# Mutating a nanobody against a bacterial carrier domain-containing protein

The target is a bacterial carrier domain-containing protein.

Target sequence: MFQPLDSPQPKQLPRTVEEVVDILFSDLLLRDRVIMATLSEEELDSSVYLALAKSIRKEFGLYNGNDHLIESCRSYLGREYDSFEDPAMVIIKELWRKIRANHHLRLVKA

Starting nanobody sequence: QLQLVESGGGLVQAGGSMRLSCAASGTDYVFLMGWHRQAPGKQRELVARIVLGITDYDDSVKGRFTISRDNTKNTVYLQMNSLKVEDTAVYYCAAARFLSRSPDDNGFDYWGQGTQVTVSS

A model of the two together, with the target as the first chain:
């Protein structure tokens, strides 16, 4: 089920934060999910942002034609996100939240 | 300290293939891995990087090179197909951990010694 994240000709770019997060989540290895679940929000703002933001912008067309995704990111602003939050960081933090929610479920299974 | 050990370089004819490997030492998780190259007289340039399943390639190698990673060994691979004389360069493995001290513009903090790839016509 692997969607090529760097496909030279994606048929349709994802249009919402949820779609992008689902793509990224499905491509993660279990070990990466476990590691991300332990990160603080401060660690996301530094190391993870530096590693991911450029790739996310390029892969999903942020500021390069994907106006729907930009608007989706902006719909998160002014709630749990600062009004000036970078769209790429919205995606990263929503991915992190999804990973943590799924990590919690795994810990409680017996 | 994280150390990166490249292997797999050498001489190959144009149109051929080669696979580079890079293993990160120690038990530290390595969050970002990738490859750069430097041809004689040119600046070092990004070739490919991988983080959380997202791959990114320079346009000159897209479709010919594939980066992949074995997280069980902290090892990254670069499969290079349809090699051209222009691909001749020293190839450097690069990496970063979650808390990088001095990352470059692409996020990398640690560098290997490099391995020579020479493509003959």
């Amino acid at each position: 089920m692997f969607q090529p994240l760097d496909s030279p000709q994606p048929k349709q770019l994802p249009r919402t934060v949820e779609e992008v997060v689902d793509i990224l989540f499905s491509d993660l290895l279990l070990r990466d999910r476990v590691i991300m679940a332990t990160l603080s929000e401060e660690e996301l703002d530094s190391s993870v942002y530096l590693a991911l933001a450029k790739s996310i912008r390029k892969e999903f067309g942020l500021y390069n034609g994907n106006d729907h995704l930009i608007e989706s990111c902006r719909s998160y602003l002014g709630r749990e996100y600062d009004s000036f939050e970078d769209p790429a960081m919205v995606i990263i933090k929503e991915l992190w939240r999804k990973i943590r929610a799924n990590h919690h479920l795994r810990l409680v299974k017996a | 300290q994280l150390q990166l050990v490249e292997s797999g370089g050498g001489l190959v004819q144009a149109g051929g293939s080669m696979r580079l490997s890079c293993a990160a030492s120690g038990t530290d998780y390595v969050f970002l891995m990738g490859w750069h190259r430097q041809a004689p007289g040119k600046q070092r340039e990004l070739v490919a990087r991988i983080v959380l399943g997202i791959t990114d390639y320079d346009d000159s190698v897209k479709g010919r090179f594939t980066i992949s990673r074995d997280n069980t060994k902290n090892t990254v691979y670069l499969q290079m197909n349809s090699l051209k004389v222009e691909d001749t360069a020293v190839y450097y493995c690069a990496a970063a951990r979650f808390l990088s001290r001095s990352p470059d513009d692409n996020g990398f903090d640690y560098w290997g010694q490099g391995t020579q790839v020479t493509v003959s016509s």

All structures and changes in binding described here are predicted, not measured.

## Step 1: Asp56Trp

For the binder carrying Asp56Trp (numbered sequentially along the chain), predicted association is disfavored relative to the starting nanobody, which remains the working design. Asp56, in CDR2, forms a salt bridge with target Lys58, whereas the variant cannot be placed reliably. Replacing a small anion with a bulky neutral ring probably sacrifices a useful charge pair.

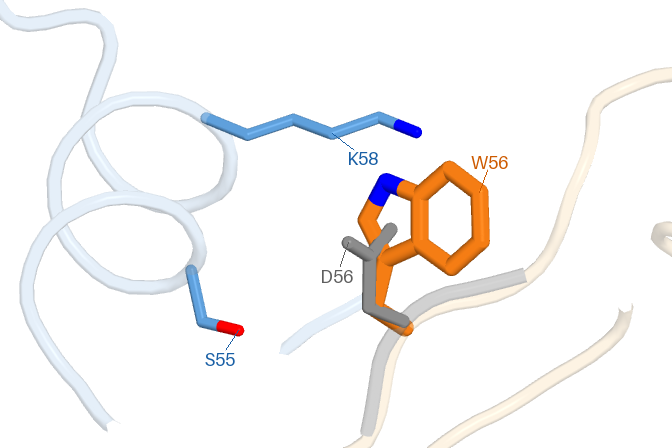
Asp56Trp laid onto the earlier pose, with the old side chain gray, the new one orange, and target Ser55 and Lys58 blue. Only one of the repeated predictions is pictured each time, with dashes for its possible hydrogen bonds; only those that persist from model to model count as bonds in the text.

## Step 2: Tyr29Thr + Pro103Leu + Asn106Asp

In the model, Tyr29Thr + Pro103Leu + Asn106Asp leaves binding about the same, and the working design is unchanged. The pose shifts. In CDR1, Tyr29 rests against target Arg31 and Ile35, which the shorter threonine only grazes. In CDR3, Leu103 keeps proline's contact with target Leu50, while Asp106 loses asparagine's hydrogen bond to target Lys54. The contacts do not explain why these losses are tolerated.

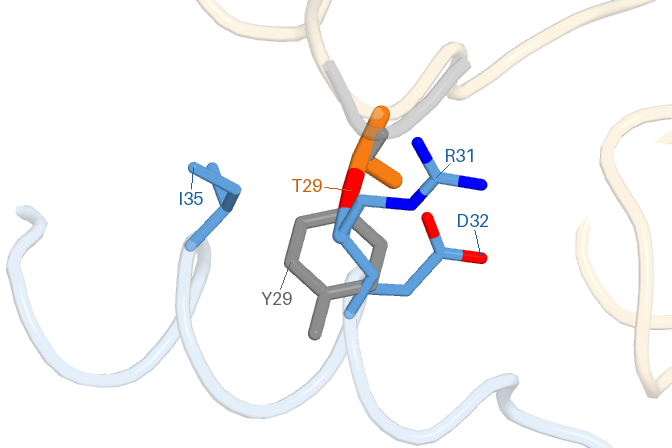
Tyr29Thr near target Arg31, Asp32 and Ile35, with the old binder laid onto the new pose.

## Step 3: Tyr29Phe + Thr55Ser + Asn106Gln

The Tyr29Phe + Thr55Ser + Asn106Gln variant is predicted to associate less readily than the working design. Tyr29 loses its hydroxyl, Thr55 in CDR2 loses a methyl near target Glu59, and the side chain that bonds to target Lys54 grows longer. Each change is conservative, and without a dependable pose the cause remains unclear.

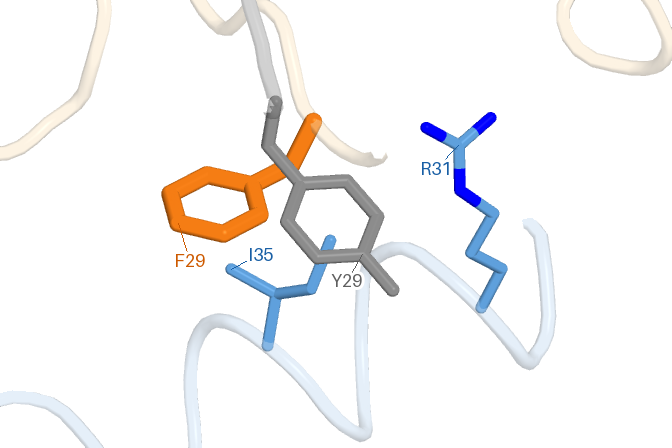
Tyr29Phe beside target Arg31 and Ile35.

## Step 4: Asp56Tyr + Leu99Ser

It would seem that Asp56Tyr + Leu99Ser leaves predicted affinity lower. Leu99, in CDR3, lies against target Glu43 and makes a backbone hydrogen bond to target Ser47; the variant's contacts are uncertain. Removing the charge opposite target Lys58 is again a plausible cause, although the serine may contribute.

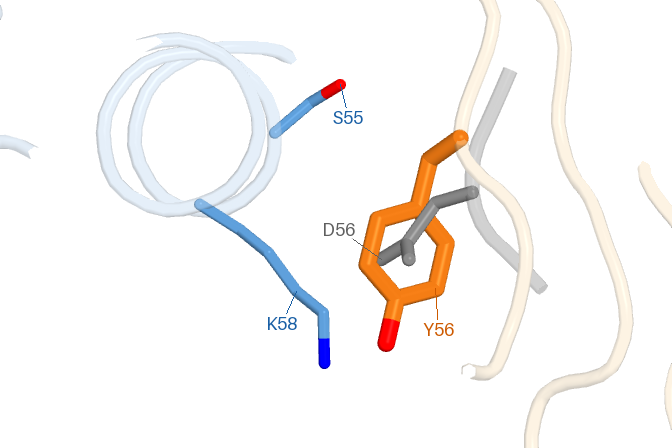
Asp56Tyr beside target Ser55 and Lys58.

## Step 5: Val51Met + Phe98Ile

All told, the Val51Met + Phe98Ile variant is expected to bind more weakly. Val51, in CDR2, touches target Ala51 and Leu52, while Phe98, in CDR3, covers target Ile35 and Leu39. No clear pose emerges for the variant. Both replacements are hydrophobic, so shape probably matters in at least one of these sites.

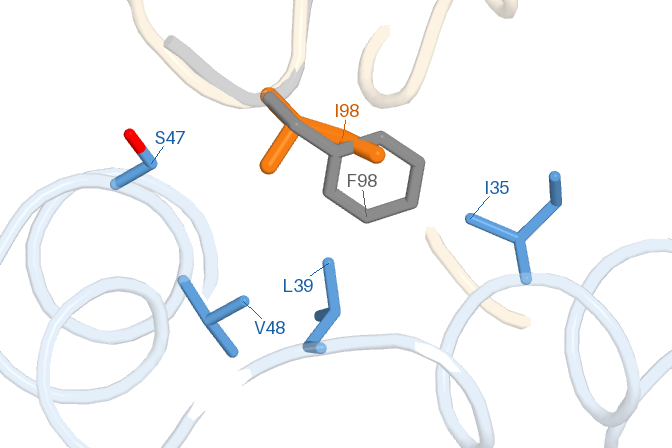
Phe98Ile among target Ile35, Leu39, Ser47 and Val48.

## Step 6: Leu99Gly

With Leu99Gly, predicted association is favored, and the variant becomes the working design. Glycine gives up the contact with target Glu43 and only brushes target Ser47. Binder Phe98 also loses its backbone hydrogen bond to that serine, while binder Tyr29 gains contact with target Asp32. Glycine permits backbone angles that leucine cannot easily adopt, which may let CDR3 settle more comfortably.

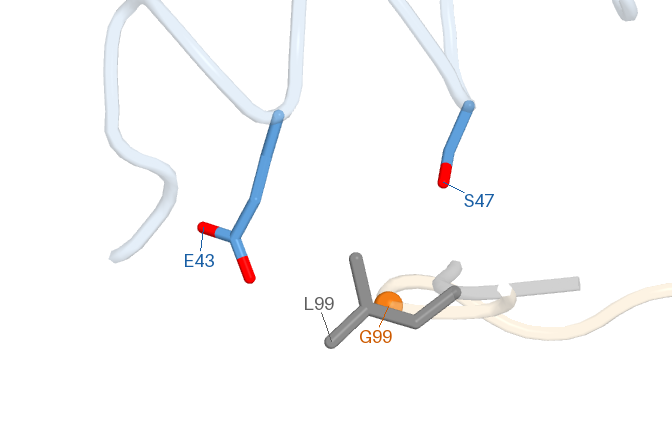
Leu99Gly beside target Glu43 and Ser47.

## Step 7: Phe31Tyr + Leu52Phe + Asp56Trp

The model indicates that Phe31Tyr + Leu52Phe + Asp56Trp weakens the interface. In the working design, CDR1 Phe31 meets target Ala51, CDR2 Leu52 meets target Leu28, Asp32 and Met36, and Asp56 pairs with target Lys58. The variant's placement is unresolved. Asp56Trp is the natural suspect, having been unfavorable alone.

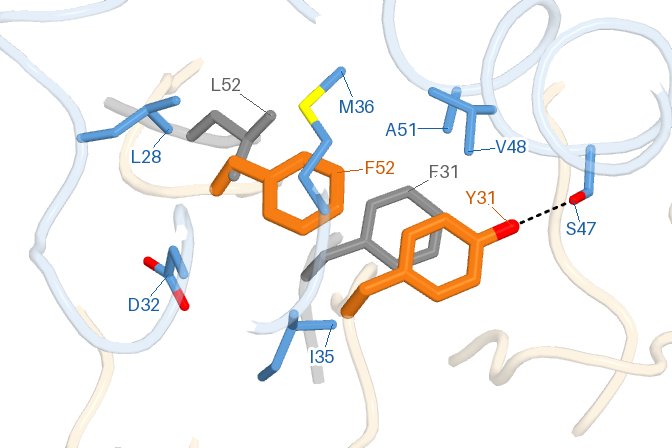
Leu52Phe and Phe31Tyr with target residues including Leu28, Asp32, Met36 and Ala51.

## Step 8: Phe31Tyr + Asp56Trp

The Phe31Tyr + Asp56Trp variant is computed to associate far less readily than the working design. It again adds a hydroxyl near target Ala51 and removes the partner of target Lys58, and it yields no trustworthy pose. The smaller setback in step 7 suggests that Leu52Phe partly offsets the damage.

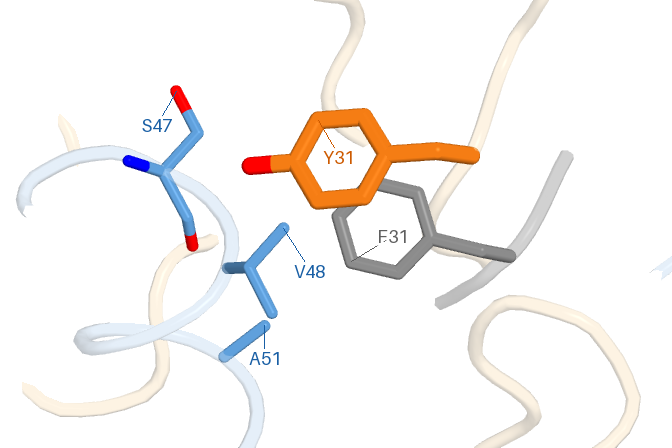
Phe31Tyr beside target Ser47, Val48 and Ala51.

## Step 9: Ile54Glu

Ile54Glu appears to leave predicted affinity much lower. Ile54, in CDR2, sits against target Leu24 and Ser55, and the model cannot settle on a position for the variant. A carboxylate here would probably be costly to strip of water and may be repelled by nearby target Glu59.

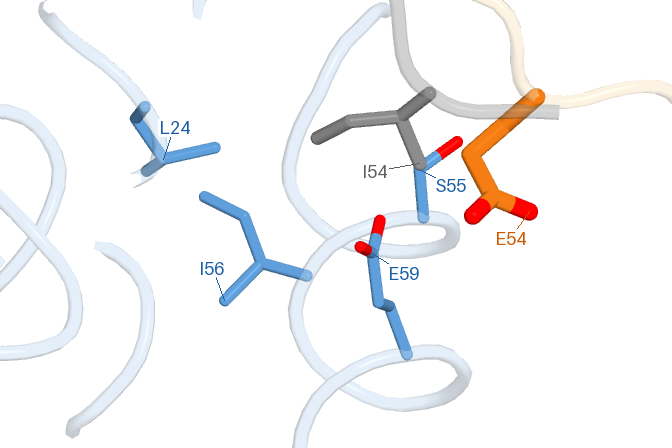
Ile54Glu among target Leu24, Ser55, Ile56 and Glu59.

## Step 10: Leu52Phe + Gly53Arg + Phe98Tyr

Overall, the Leu52Phe + Gly53Arg + Phe98Tyr variant is predicted to bind far more strongly, and it becomes the working design. Binder Phe52 retains contact with target Leu28 and Asp32 and exchanges target Met36 for target Leu52. Arg53 reaches target Asp27, where glycine had no steady partner. Tyr98 keeps the ring's contacts with target Ile35, Leu39 and Val48, adds Met36, and hydrogen-bonds to target Asp32. Elsewhere, binder Phe31 gains target Val48 and binder Ile54 loses target Leu24.

A cation and a hydroxyl plausibly suit this surface, where acidic residues border a hydrophobic patch, but no single mutation can take the credit.

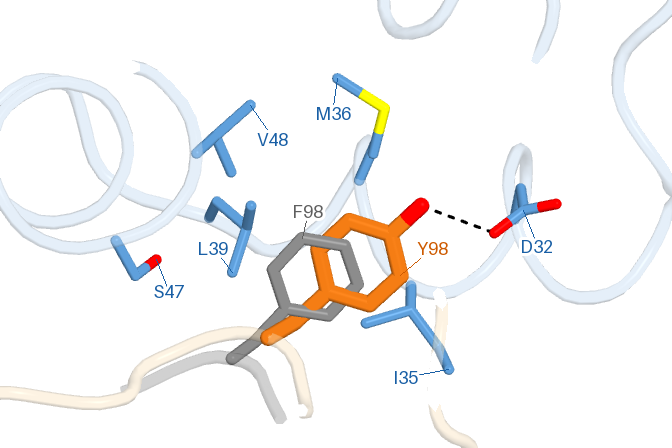
Phe98Tyr with target residues including Asp32, Ile35, Met36 and Leu39.

## Step 11: Tyr29Asn + Tyr98Phe

For the binder carrying Tyr29Asn + Tyr98Phe, modelled association is disfavored. Both tyrosines hydrogen-bond to target Asp32 in the working design, and both bonds disappear. Phe98 preserves the hydrophobic packing, whereas Asn29 leaves target Arg31 and Asp32 and retains only Ile35. A new backbone hydrogen bond from binder Asp28 to target Arg31 apparently cannot compensate.

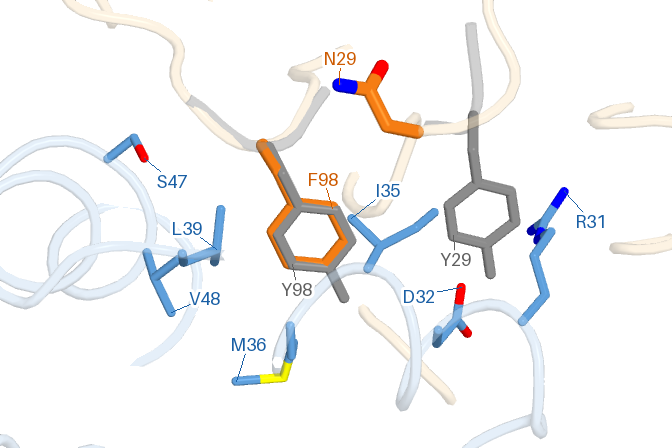
Tyr98Phe and Tyr29Asn with target residues including Arg31, Asp32, Ile35 and Met36.

## Step 12: Ile54Gln + Asp104Met

According to the model, Ile54Gln + Asp104Met greatly weakens the interface. Ile54 now lies against target Ser55 and Glu59, while CDR3 Asp104 scarcely reaches target Leu50. The variant has no well-defined pose. Together with step 9, this suggests that position 54 tolerates even neutral polar groups poorly, though Asp104Met may share the blame.

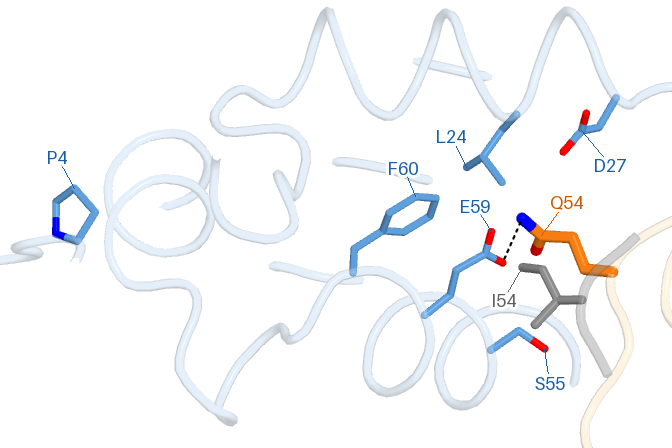
Ile54Gln with target residues including Leu24, Ser55 and Glu59.

## Step 13: Val51Asn + Arg53Ile

The Val51Asn + Arg53Ile variant is expected to associate far less readily than the working design. Its contacts cannot be assigned with confidence. Asparagine introduces a polar amide where Val51 meets target Leu52, and isoleucine removes the positive charge beside target Asp27. Either mismatch could account for the loss.

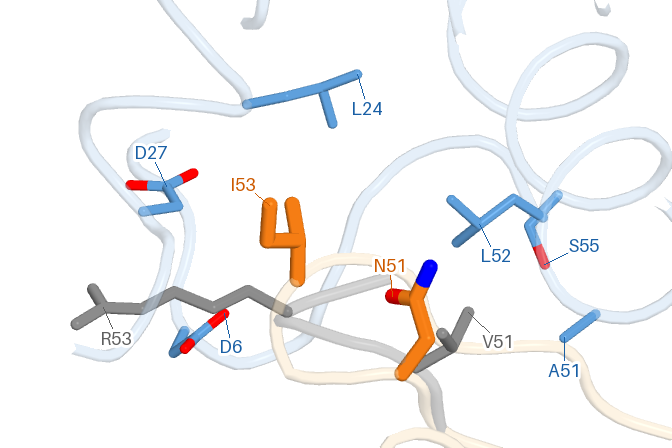
Val51Asn and Arg53Ile laid onto the earlier pose, near target Asp27, Ala51 and Leu52.

## Step 14: Phe52Leu + Arg53Thr + Tyr98Phe

It appears that Phe52Leu + Arg53Thr + Tyr98Phe leaves computed affinity much lower. Binder Leu52 keeps the ring's partners and adds target Met36. Thr53 touches target Asp27 and Leu28 but has no charge, and Phe98 loses target Met36 and the hydrogen bond to target Asp32.

Meanwhile, binder Ile54 regains target Leu24, framework Arg69 forms a salt bridge with target Asp32, and framework Asn74 hydrogen-bonds to target Arg31. These additions seem unable to replace the chemistry introduced in step 10.

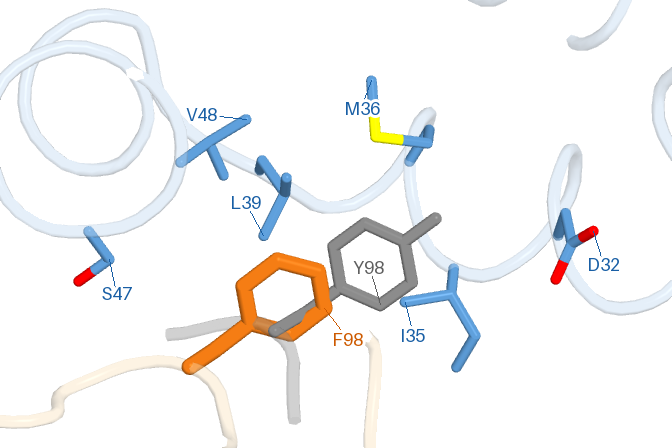
Tyr98Phe with target residues including Asp32, Ile35, Met36 and Leu39.

## Step 15: Thr27Asn + Tyr29Arg

On balance, the Thr27Asn + Tyr29Arg variant is predicted to bind more weakly. In CDR1, Asn27 loses threonine's marginal contact with target Arg31. Arg29 keeps only target Ile35, giving up tyrosine's other packing and its hydrogen bond to target Asp32, a likely cost shared with step 11. Binder Asp28 gains a backbone hydrogen bond to target Arg31, but binder Arg69 brings a like charge close to that same residue.

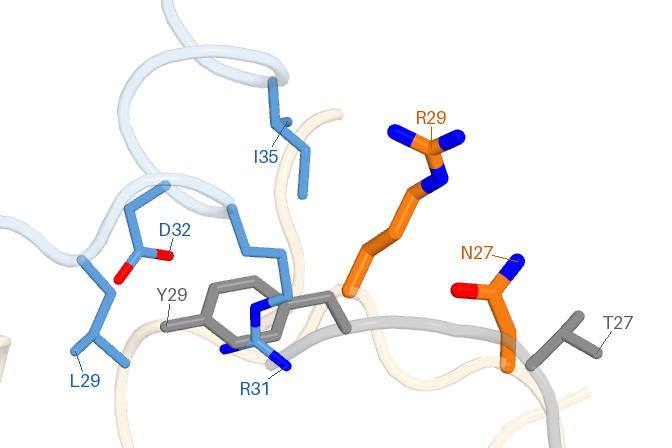
Tyr29Arg and Thr27Asn beside target Leu29, Arg31, Asp32 and Ile35.

## Step 16: Phe31Tyr + Asp105Glu

With Phe31Tyr + Asp105Glu, predicted association is favored, and the variant becomes the working design. Tyr31 keeps target Ala51 but loses target Val48. In CDR3, Glu105 skims target Leu50, where aspartate had no lasting contact. Binder Pro103 gains contact with target Ser47 as binder Gly99 loses a backbone hydrogen bond to it. These small rearrangements do not clearly explain the gain, but the result suggests that Asp56Trp was the main liability in steps 7 and 8.

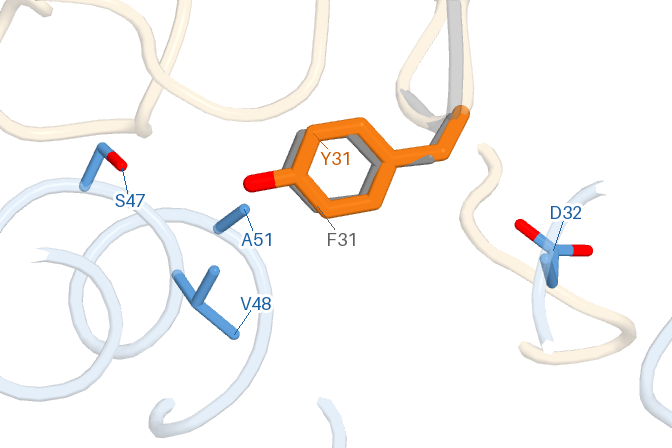
Phe31Tyr among target Asp32, Ser47, Val48 and Ala51.

## Step 17: Arg49His

In the model, Arg49His greatly weakens the interface. Arg49, in CDR2, hydrogen-bonds to target Ser55 and the backbone of target Ala51; histidine keeps only the serine bond. Binder Tyr31 moves from target Ala51 to Val48 and bonds to the backbone of target Ser47. Binder Pro103 loses that serine, and binder Phe52 gains target Met36. Arginine's reach and multiple donors probably bridge two sites that histidine cannot span.

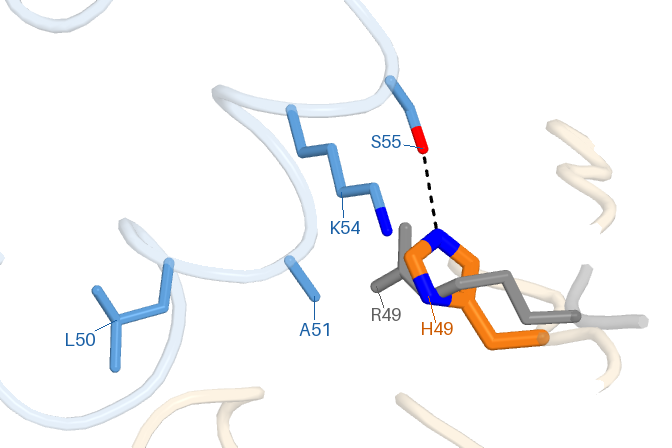
Arg49His among target Leu50, Ala51, Lys54 and Ser55.

## What this target wants from a binder

The best design comes from step 16 and carries Phe31Tyr + Leu52Phe + Gly53Arg + Phe98Tyr + Leu99Gly + Asp105Glu. It is predicted to bind far more strongly than the starting nanobody, with a confidently modelled interface.

Final sequence: QLQLVESGGGLVQAGGSMRLSCAASGTDYVYLMGWHRQAPGKQRELVARIVFRITDYDDSVKGRFTISRDNTKNTVYLQMNSLKVEDTAVYYCAAARYGSRSPDENGFDYWGQGTQVTVSS

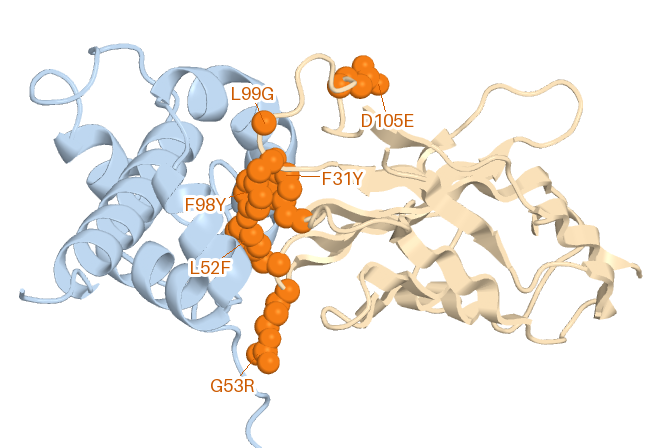
The final complex, with the target pale blue, the binder pale orange, and side chains that differ from the start as orange spheres.

The predictions favor aromatic side chains at binder positions 29, 52 and 98, over the hydrophobic surface that includes target Leu28, Ile35, Met36 and Leu39. Tyrosines at 29 and 98 also supply hydrogen bonds to target Asp32. Complementary charges complete the site: binder Arg53 forms a salt bridge with target Asp27 in the final model, as binder Asp56 does with target Lys58. The support for positions 29, 52, 53 and 98 comes from combined mutations, as does that for a small hydrophobic residue at 51 and for Tyr31 with Glu105.

Single mutations give more direct support to a long hydrogen-bond donor at binder position 49, a nonpolar residue at 54, an acid at 56 and glycine at 99. The predictions argue against shortening Arg49, placing a polar or acidic group at 54, putting a bulky aromatic at 56, or removing the tyrosines that meet target Asp32.